Designing a minibinder against the ribonuclease P protein component

Target, from Alphaproteobacteria: MPQRADFLRLQASGRKQVTPGFILQVAARPSDIPAGRQPRVGFTVTKKIGNAVIRNRVRRRLRSLAREILVPSARIDLDYVLIGRHDAVRRDYASMADDLRRALHRLKVQEPAGAT

Starting binder, 64 residues: QKEYIFEFYYNGFDGAWYQEGDDYYVSVEGMVVERYSKKDPPSPEEIFKNFDKFIEEYKKLKNQ

Here is the predicted structure of the unmutated complex.
């Protein structure tokens, strides 16, 4: 189903990184949203990845990536979505974590390191 | 038999948008806070816009 794949208006922005286990999409937060100073982070796994057991495994791994890496690094003015890919079933978790850190760095969408 | 469409982290809470049977549900920390008919499902943008509302409803239900 084509329309469910675009949870955010990200394709025109060019803020997208494809990795073996997931696609990272990032978009500017809509300006009409009232001041809540929390980033918004989401993730999704489509049915084409596999059966329910496979989808649940990918979902758990994306949840861990989001909780451990995205949320701590997220900028409050951006929305982030991870879209699961088939390789997330078997790819080493530490490798997926490194993929995500690299994707955030390449897009320059991580919280600046100047917190020191 | 929940079919998860989208899961999210916002303001320290876990949320999910899923289909079960003929309806779509939004839950926060496992508690259902909203229901939509299959005939009129919300768009992803509508779900994103209402994160604060969903969290507030969860807090109200949790503190009954």
């Amino acid at each position: 189903m084509p329309q469910r794949a675009d949870f955010l208006r990200l394709q025109a922005s060019g803020r997208k990184q494809v990795t073996p286990g997931f696609i990272l999409q990032v978009a500017a937060r809509p300006s009409d949203i009232p001041a809540g100073r929390q980033p918004r982070v989401g993730f999704t796994v489509t049915k084409k990845i596999g059966n329910a057991v496979i989808r649940n495994r990918v979902r758990r791994r994306l949840r861990s990536l989001a909780r451990e890496i995205l949320v701590p690094s997220a900028r409050i003015d951006l929305d982030y979505v991870l879209i699961g890919r088939h390789d997330a079933v078997r790819r080493d978790y530490a490798s997926m974590a490194d993929d995500l850190r690299r994707a955030l760095h390449r897009l320059k969408v991580q919280e600046p390191a100047g917190a020191t | 038999q929940k079919e998860y469409i989208f899961e999210f982290y916002y303001n320290g809470f876990d949320g999910a948008w899923y289909q079960e049977g003929d309806d779509y549900y939004v839950s926060v920390e496992g508690m259902v806070v909203e229901r939509y008919s299959k005939k009129d499902p919300p768009s992803p943008e509508e779900i994103f816009k209402n994160f604060d509302k969903f969290i507030e409803e969860y807090k109200k239900l949790k503190n009954q």

The site combines an exposed strand, a hydrophobic patch and several arginines. The binder's first strand pairs with the target's, through backbone hydrogen bonds from binder E7 to target F43 and from binder Y9 to target V41. Binder F6 and F48 lie against the patch around target F7 and V81, while binder E3, E7 and D14 form salt bridges with target R55, R59, R63 and R67. All structures and binding changes here are computed by a model, not measured. Each candidate is built from the best design so far, initially the starting binder, and compared with it.

1. With E3Q and F6D, the modelled interaction gets much weaker, and no reliable pose emerges. Glutamine cannot keep the salt bridge from binder E3 to target R55, and aspartate puts a charge where a ring covered target F7, G42 and V81. Either could be costly.

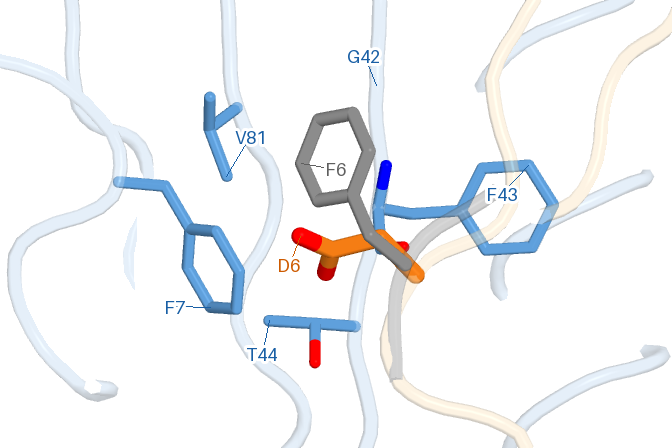
F6D near target F7, G42 and V81, with the variant laid onto the earlier pose (old side chain gray, new orange, target residues blue). These views use one predicted model apiece and draw its polar contacts as dashes; the text counts only contacts that most of the models share.

2. E3V, F6W and E7K give a far poorer predicted binder that the model cannot place with confidence. The acids that paired with target R55 and R59 are gone, and lysine would bring like charge toward R59. The bulkier tryptophan may also fit badly, though its effect cannot be separated.

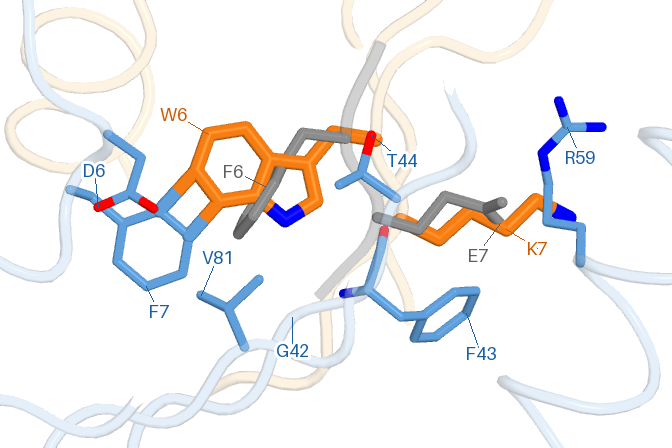
F6W and E7K beside target F7, F43 and R59.

3. Replacements E3Q and F51K are expected to hurt badly, and the pose is uncertain. The acid facing target R55 is removed, while the ring that rested on target R40 becomes a positive side chain that could repel it.

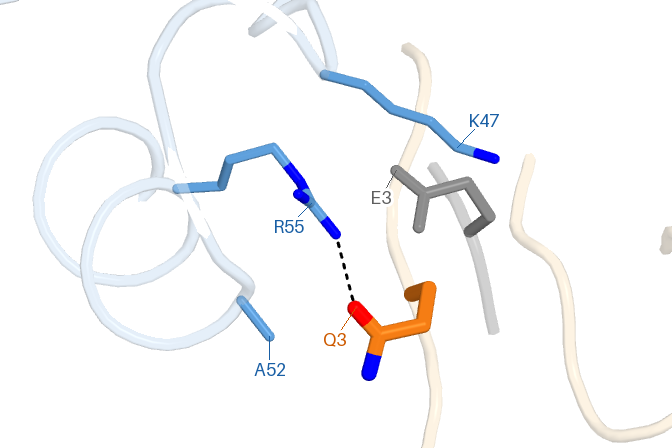
E3Q with target K47, A52 and R55.

4. When F6D, E7Y and F51L are combined, the modelled interface deteriorates sharply, leaving no dependable pose. The first strand gives up both its ring against target V81 and its charge against target R59, and leucine replaces the ring on target R40. Any of these might contribute.

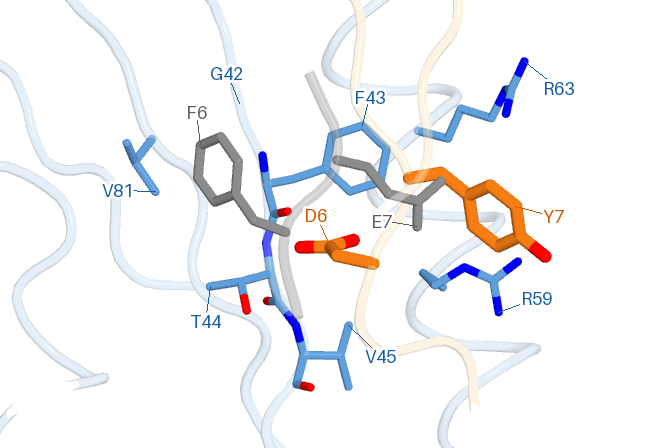
E7Y and F6D near target F43, R59 and V81, with the variant laid onto the earlier pose.

5. P44R, F48Q and K49R make a poorer predicted binder, in a shifted pose. In the binder's helix, P44 lay on target F7; arginine instead pairs with target D6 but comes close to the like charge of target R40. Binder Q48 hydrogen-bonds to the backbone of target M1, where phenylalanine covered target L8, R40 and V81, and binder R49 finds no lasting partner. The new polar contacts apparently do not repay the lost packing.

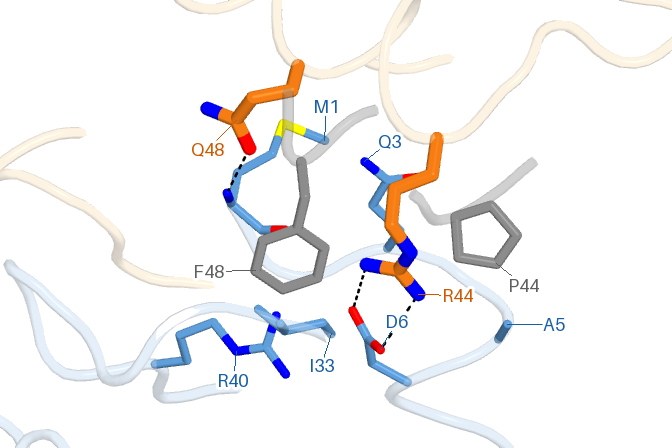
P44R and F48Q near target M1, D6 and R40, with the old binder laid onto the new pose.

6. The candidate carrying E7P, Y9E and N11I is expected to be a much weaker binder, with no trustworthy pose. Proline lacks the backbone NH used in strand pairing, and cannot form a salt bridge with target R59. Glutamate removes the ring lying on target R67 and V71, and isoleucine alters the loop touching target Q38. Disrupted pairing is a plausible cause.

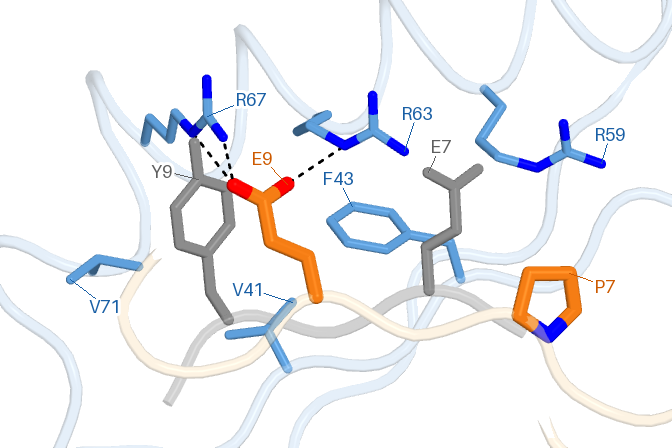
Y9E and E7P opposite target V41, F43, R67 and V71.

7. E7P, W17F and E45L make the modelled interaction far weaker, again without a convincing pose. Binder W17 touched target F7, while binder E45 only grazed target R9. The proline opposite target F43 is the likeliest culprit, although it is never tested alone.

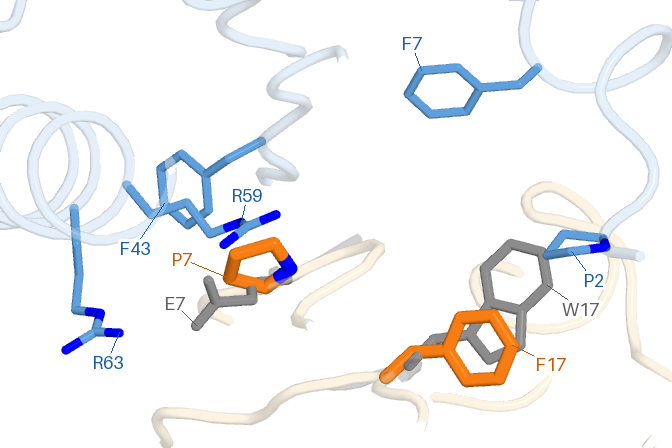
E7P and W17F near target F7, F43 and R59.

8. With Y4P, N11D and D14F, the modelled interface improves greatly, and this becomes the best design so far. Binder P4 and D11 keep their predecessors' contacts with target R59 and Q38. In the second strand, binder F14 trades salt bridges with target R63 and R67 for packing against R63; an arginine's long chain and flat tip can suit an aromatic ring. Binder E3 gains a salt bridge with target R59, perhaps because proline stiffens their shared loop. No single replacement can be credited.

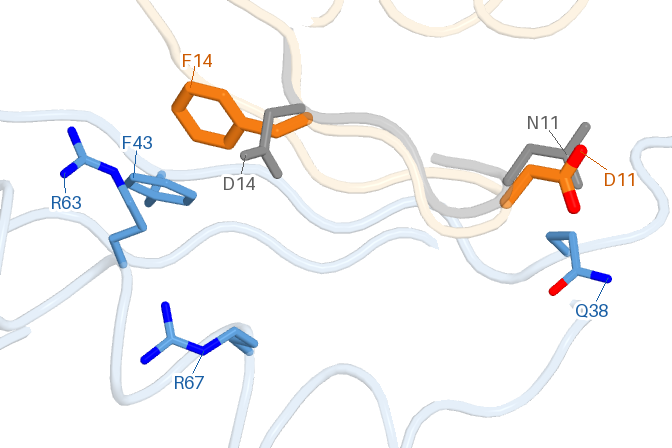
D14F and N11D with target Q38, F43, R63 and R67.

9. I5L, F6Y and Y24H yield a much poorer predicted binder. Binder L5 keeps the backbone hydrogen bond to target T44, binder Y6 adds T44 to its contacts with target G42 and V81, and position 24 stays clear of the target. Binder Y10 loses target P39. These small changes do not explain so large a drop, though a hydroxyl may be awkward in the hydrophobic patch.

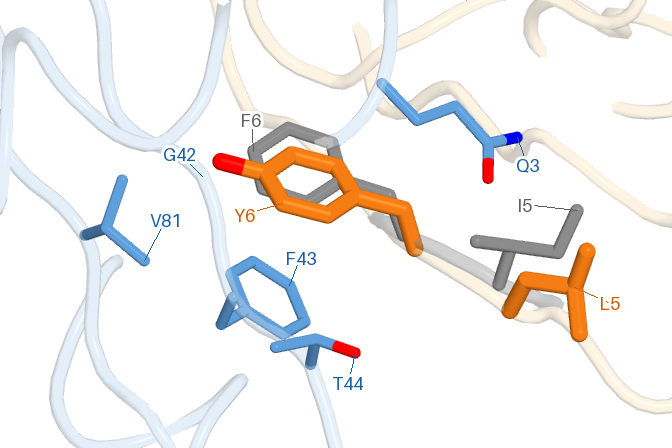
F6Y and I5L beside target G42, T44 and V81.

10. Y24F and K49Q leave the modelled interaction essentially unchanged, and are not kept. Neither ring at binder position 24 holds a contact, and glutamine, like lysine, only brushes the target near R40. Both positions seem peripheral in this design.

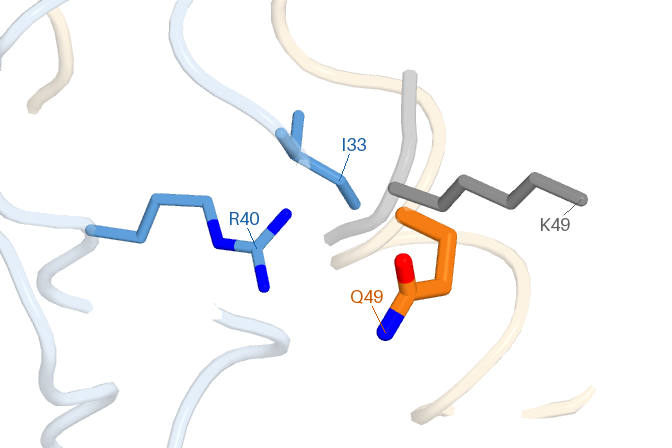
K49Q near target I33 and R40.

11. P41A and F54Y are expected to hurt. Neither binder position has a lasting target contact before or after. Yet binder E7 loses its salt bridge with target R59, and binder Y9 comes away from target F43 and R63, suggesting an indirect effect through the binder's fold.

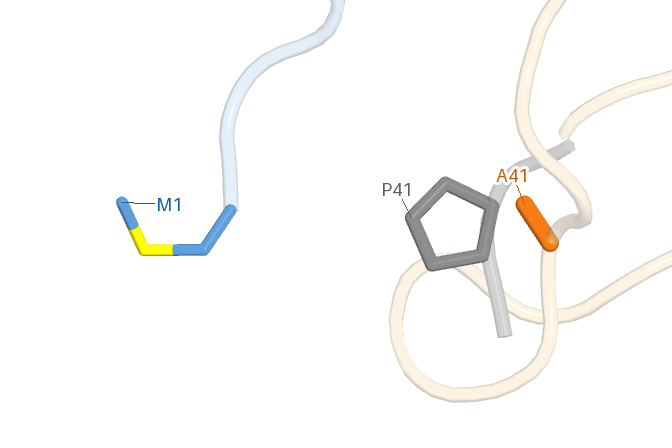
P41A with target M1.

12. After F6Y and E45Y, the modelled interaction gets weaker. Binder Y6 again adds contact with target T44. At binder position 45, a salt bridge with target R9 gives way to packing on target Q11 and P30, while binder Y9 loses target F43, R63 and A66. Both candidates containing F6Y fare worse, which casts suspicion on it without isolating it.

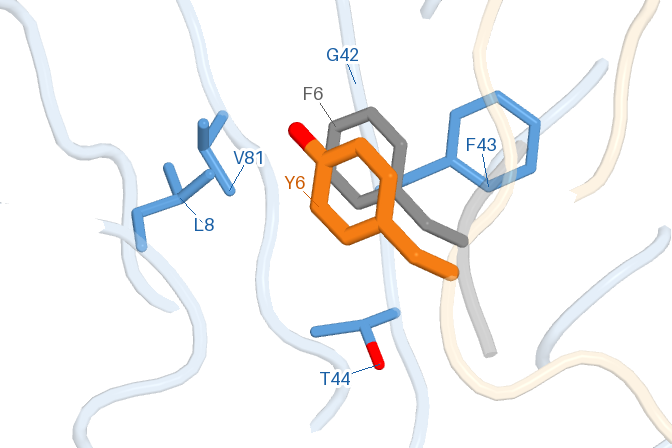
F6Y among target G42, T44 and V81.

13. The design with E7G and F51Y is expected to be a far weaker binder. Glycine keeps the backbone bond to target F43 but loses the side-chain packing and the salt bridges with target R59 and R63; it also favors strands poorly. Binder Y51 still rests on target R40, so position 7 is the likelier cause, and backbone pairing alone seems insufficient there.

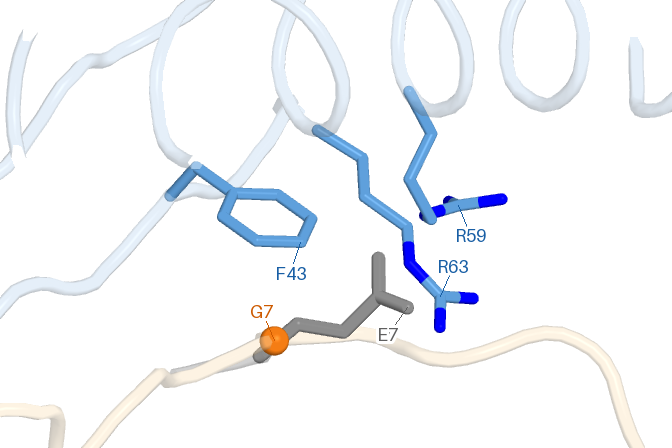
E7G opposite target F43, R59 and R63.

14. With E3V, E7D and F48H, the modelled interface deteriorates severely and the pose moves. Valine loses the salt bridges with target R55 and R59. The shorter aspartate still reaches R59 but not target R63. Histidine touches target F7 and hydrogen-bonds to target R40, but gives up target D79 and V81. Binder I5 also loses its bond to target T44, so the damage is widespread.

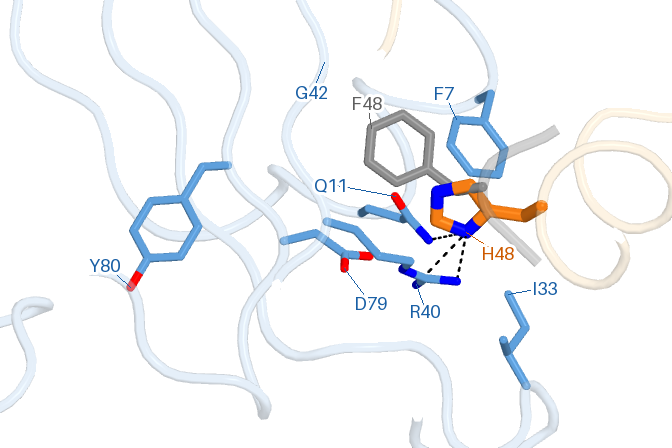
F48H near target F7, R40 and D79.

15. D11E, E34K and F48I produce a poorer predicted binder. Binder E11 now only skims target Q38, and position 34 remains away from the target. Isoleucine at 48 keeps target D79 but loses target R40 and V81, suggesting that a smaller, branched side chain covers this patch less well.

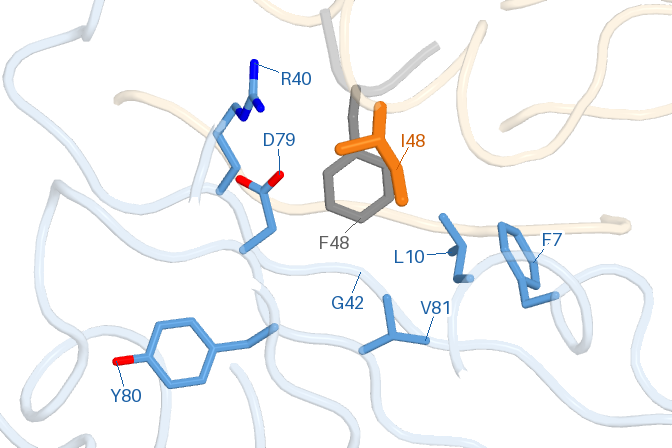
F48I with target R40, D79 and V81.

16. W17Y and I55V are expected to help, and are carried forward in the new best design so far. Neither position contacts the target steadily, before or after. Elsewhere, binder F14 gains target R67, binder Y24 gains target P2 and binder F48 gains target L10, while binder F6 leaves target G42 and V81 and binder E7 loses its salt bridge with target R59. The smaller side chains may let the binder settle differently, but the contacts give no clear explanation.

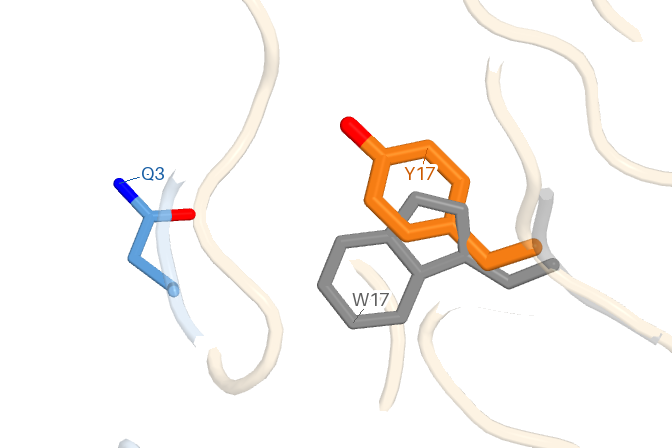
W17Y with target Q3.

17. Y24F and F48L make the modelled interaction weaker. Binder position 24 loses its contact with target P2. Leucine keeps target F7 and D79 but no longer reaches target L10, R40 or V81. This echoes the isoleucine result, though Y24F could contribute now that tyrosine has a contact to lose.

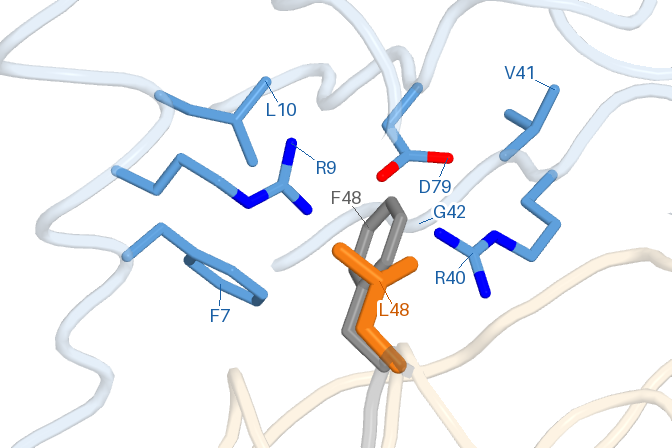
F48L near target F7, L10, R40 and D79.

18. P4Y and F14D, which restore the starting residues, give a much poorer predicted binder. Binder Y4 still touches target R59, but binder E3 loses its salt bridge there. Aspartate pairs with target R67 in place of the ring's packing on target F43, R63 and R67. Since binder D11 remains, the gain in candidate 8 probably owes much to P4, F14 or both.

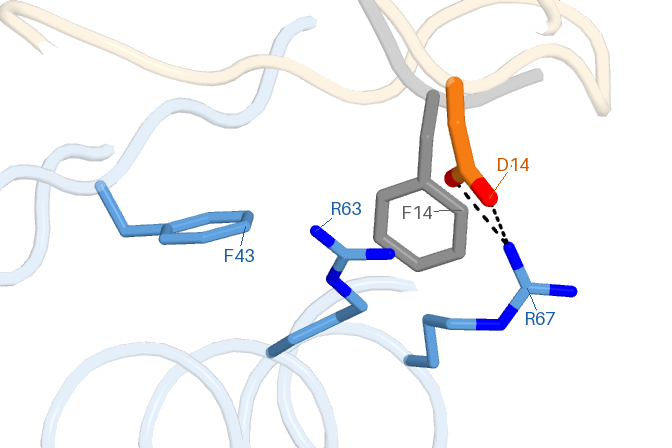
F14D beside target F43, R63 and R67.

The best design overall is candidate 16, which carries Y4P, N11D, D14F, W17Y and I55V. It is expected to be a much stronger binder than the start, and the model is confident of its interface.

Final binder: QKEPIFEFYYDGFFGAYYQEGDDYYVSVEGMVVERYSKKDPPSPEEIFKNFDKFVEEYKKLKNQ

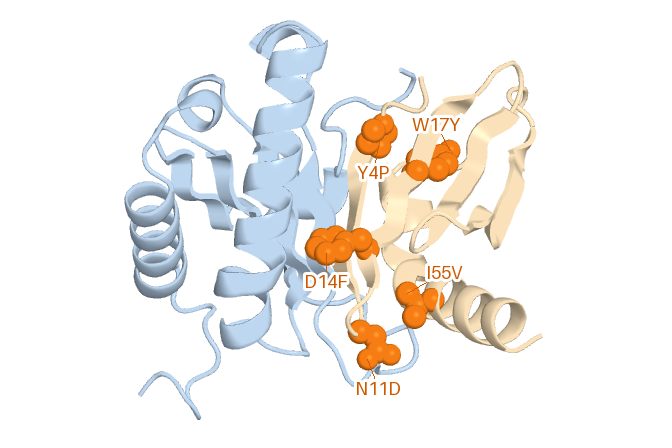
The final complex, target pale blue and binder pale orange, with side chains that differ from the start as orange spheres.

The predictions favor a binder that extends the target's sheet, with binder positions 5, 7 and 9 bonding to target T44, F43 and V41. They favor glutamate at binder positions 3 and 7, facing target R55, R59 and R63, and the pairing of proline at 4 with phenylalanine at 14, whose ring lies on target F43, R63 and R67. Aromatic side chains carry much of the rest: binder F48 across target F7, L10, R40, D79 and V81, binder F6 on target F7, binder Y9 on target R67 and V71, and binder Y10 and F51 on target R40.

Because every candidate combines replacements, the cautions are inferences. The predictions argue against proline or glycine at binder position 7, removing the acid at 3, charged or larger residues at 6, smaller or polar residues at 48, and positive charge near the target's arginines. Basic as this target is, the modelled interface does best with a mix of well-placed acids and aromatic packing.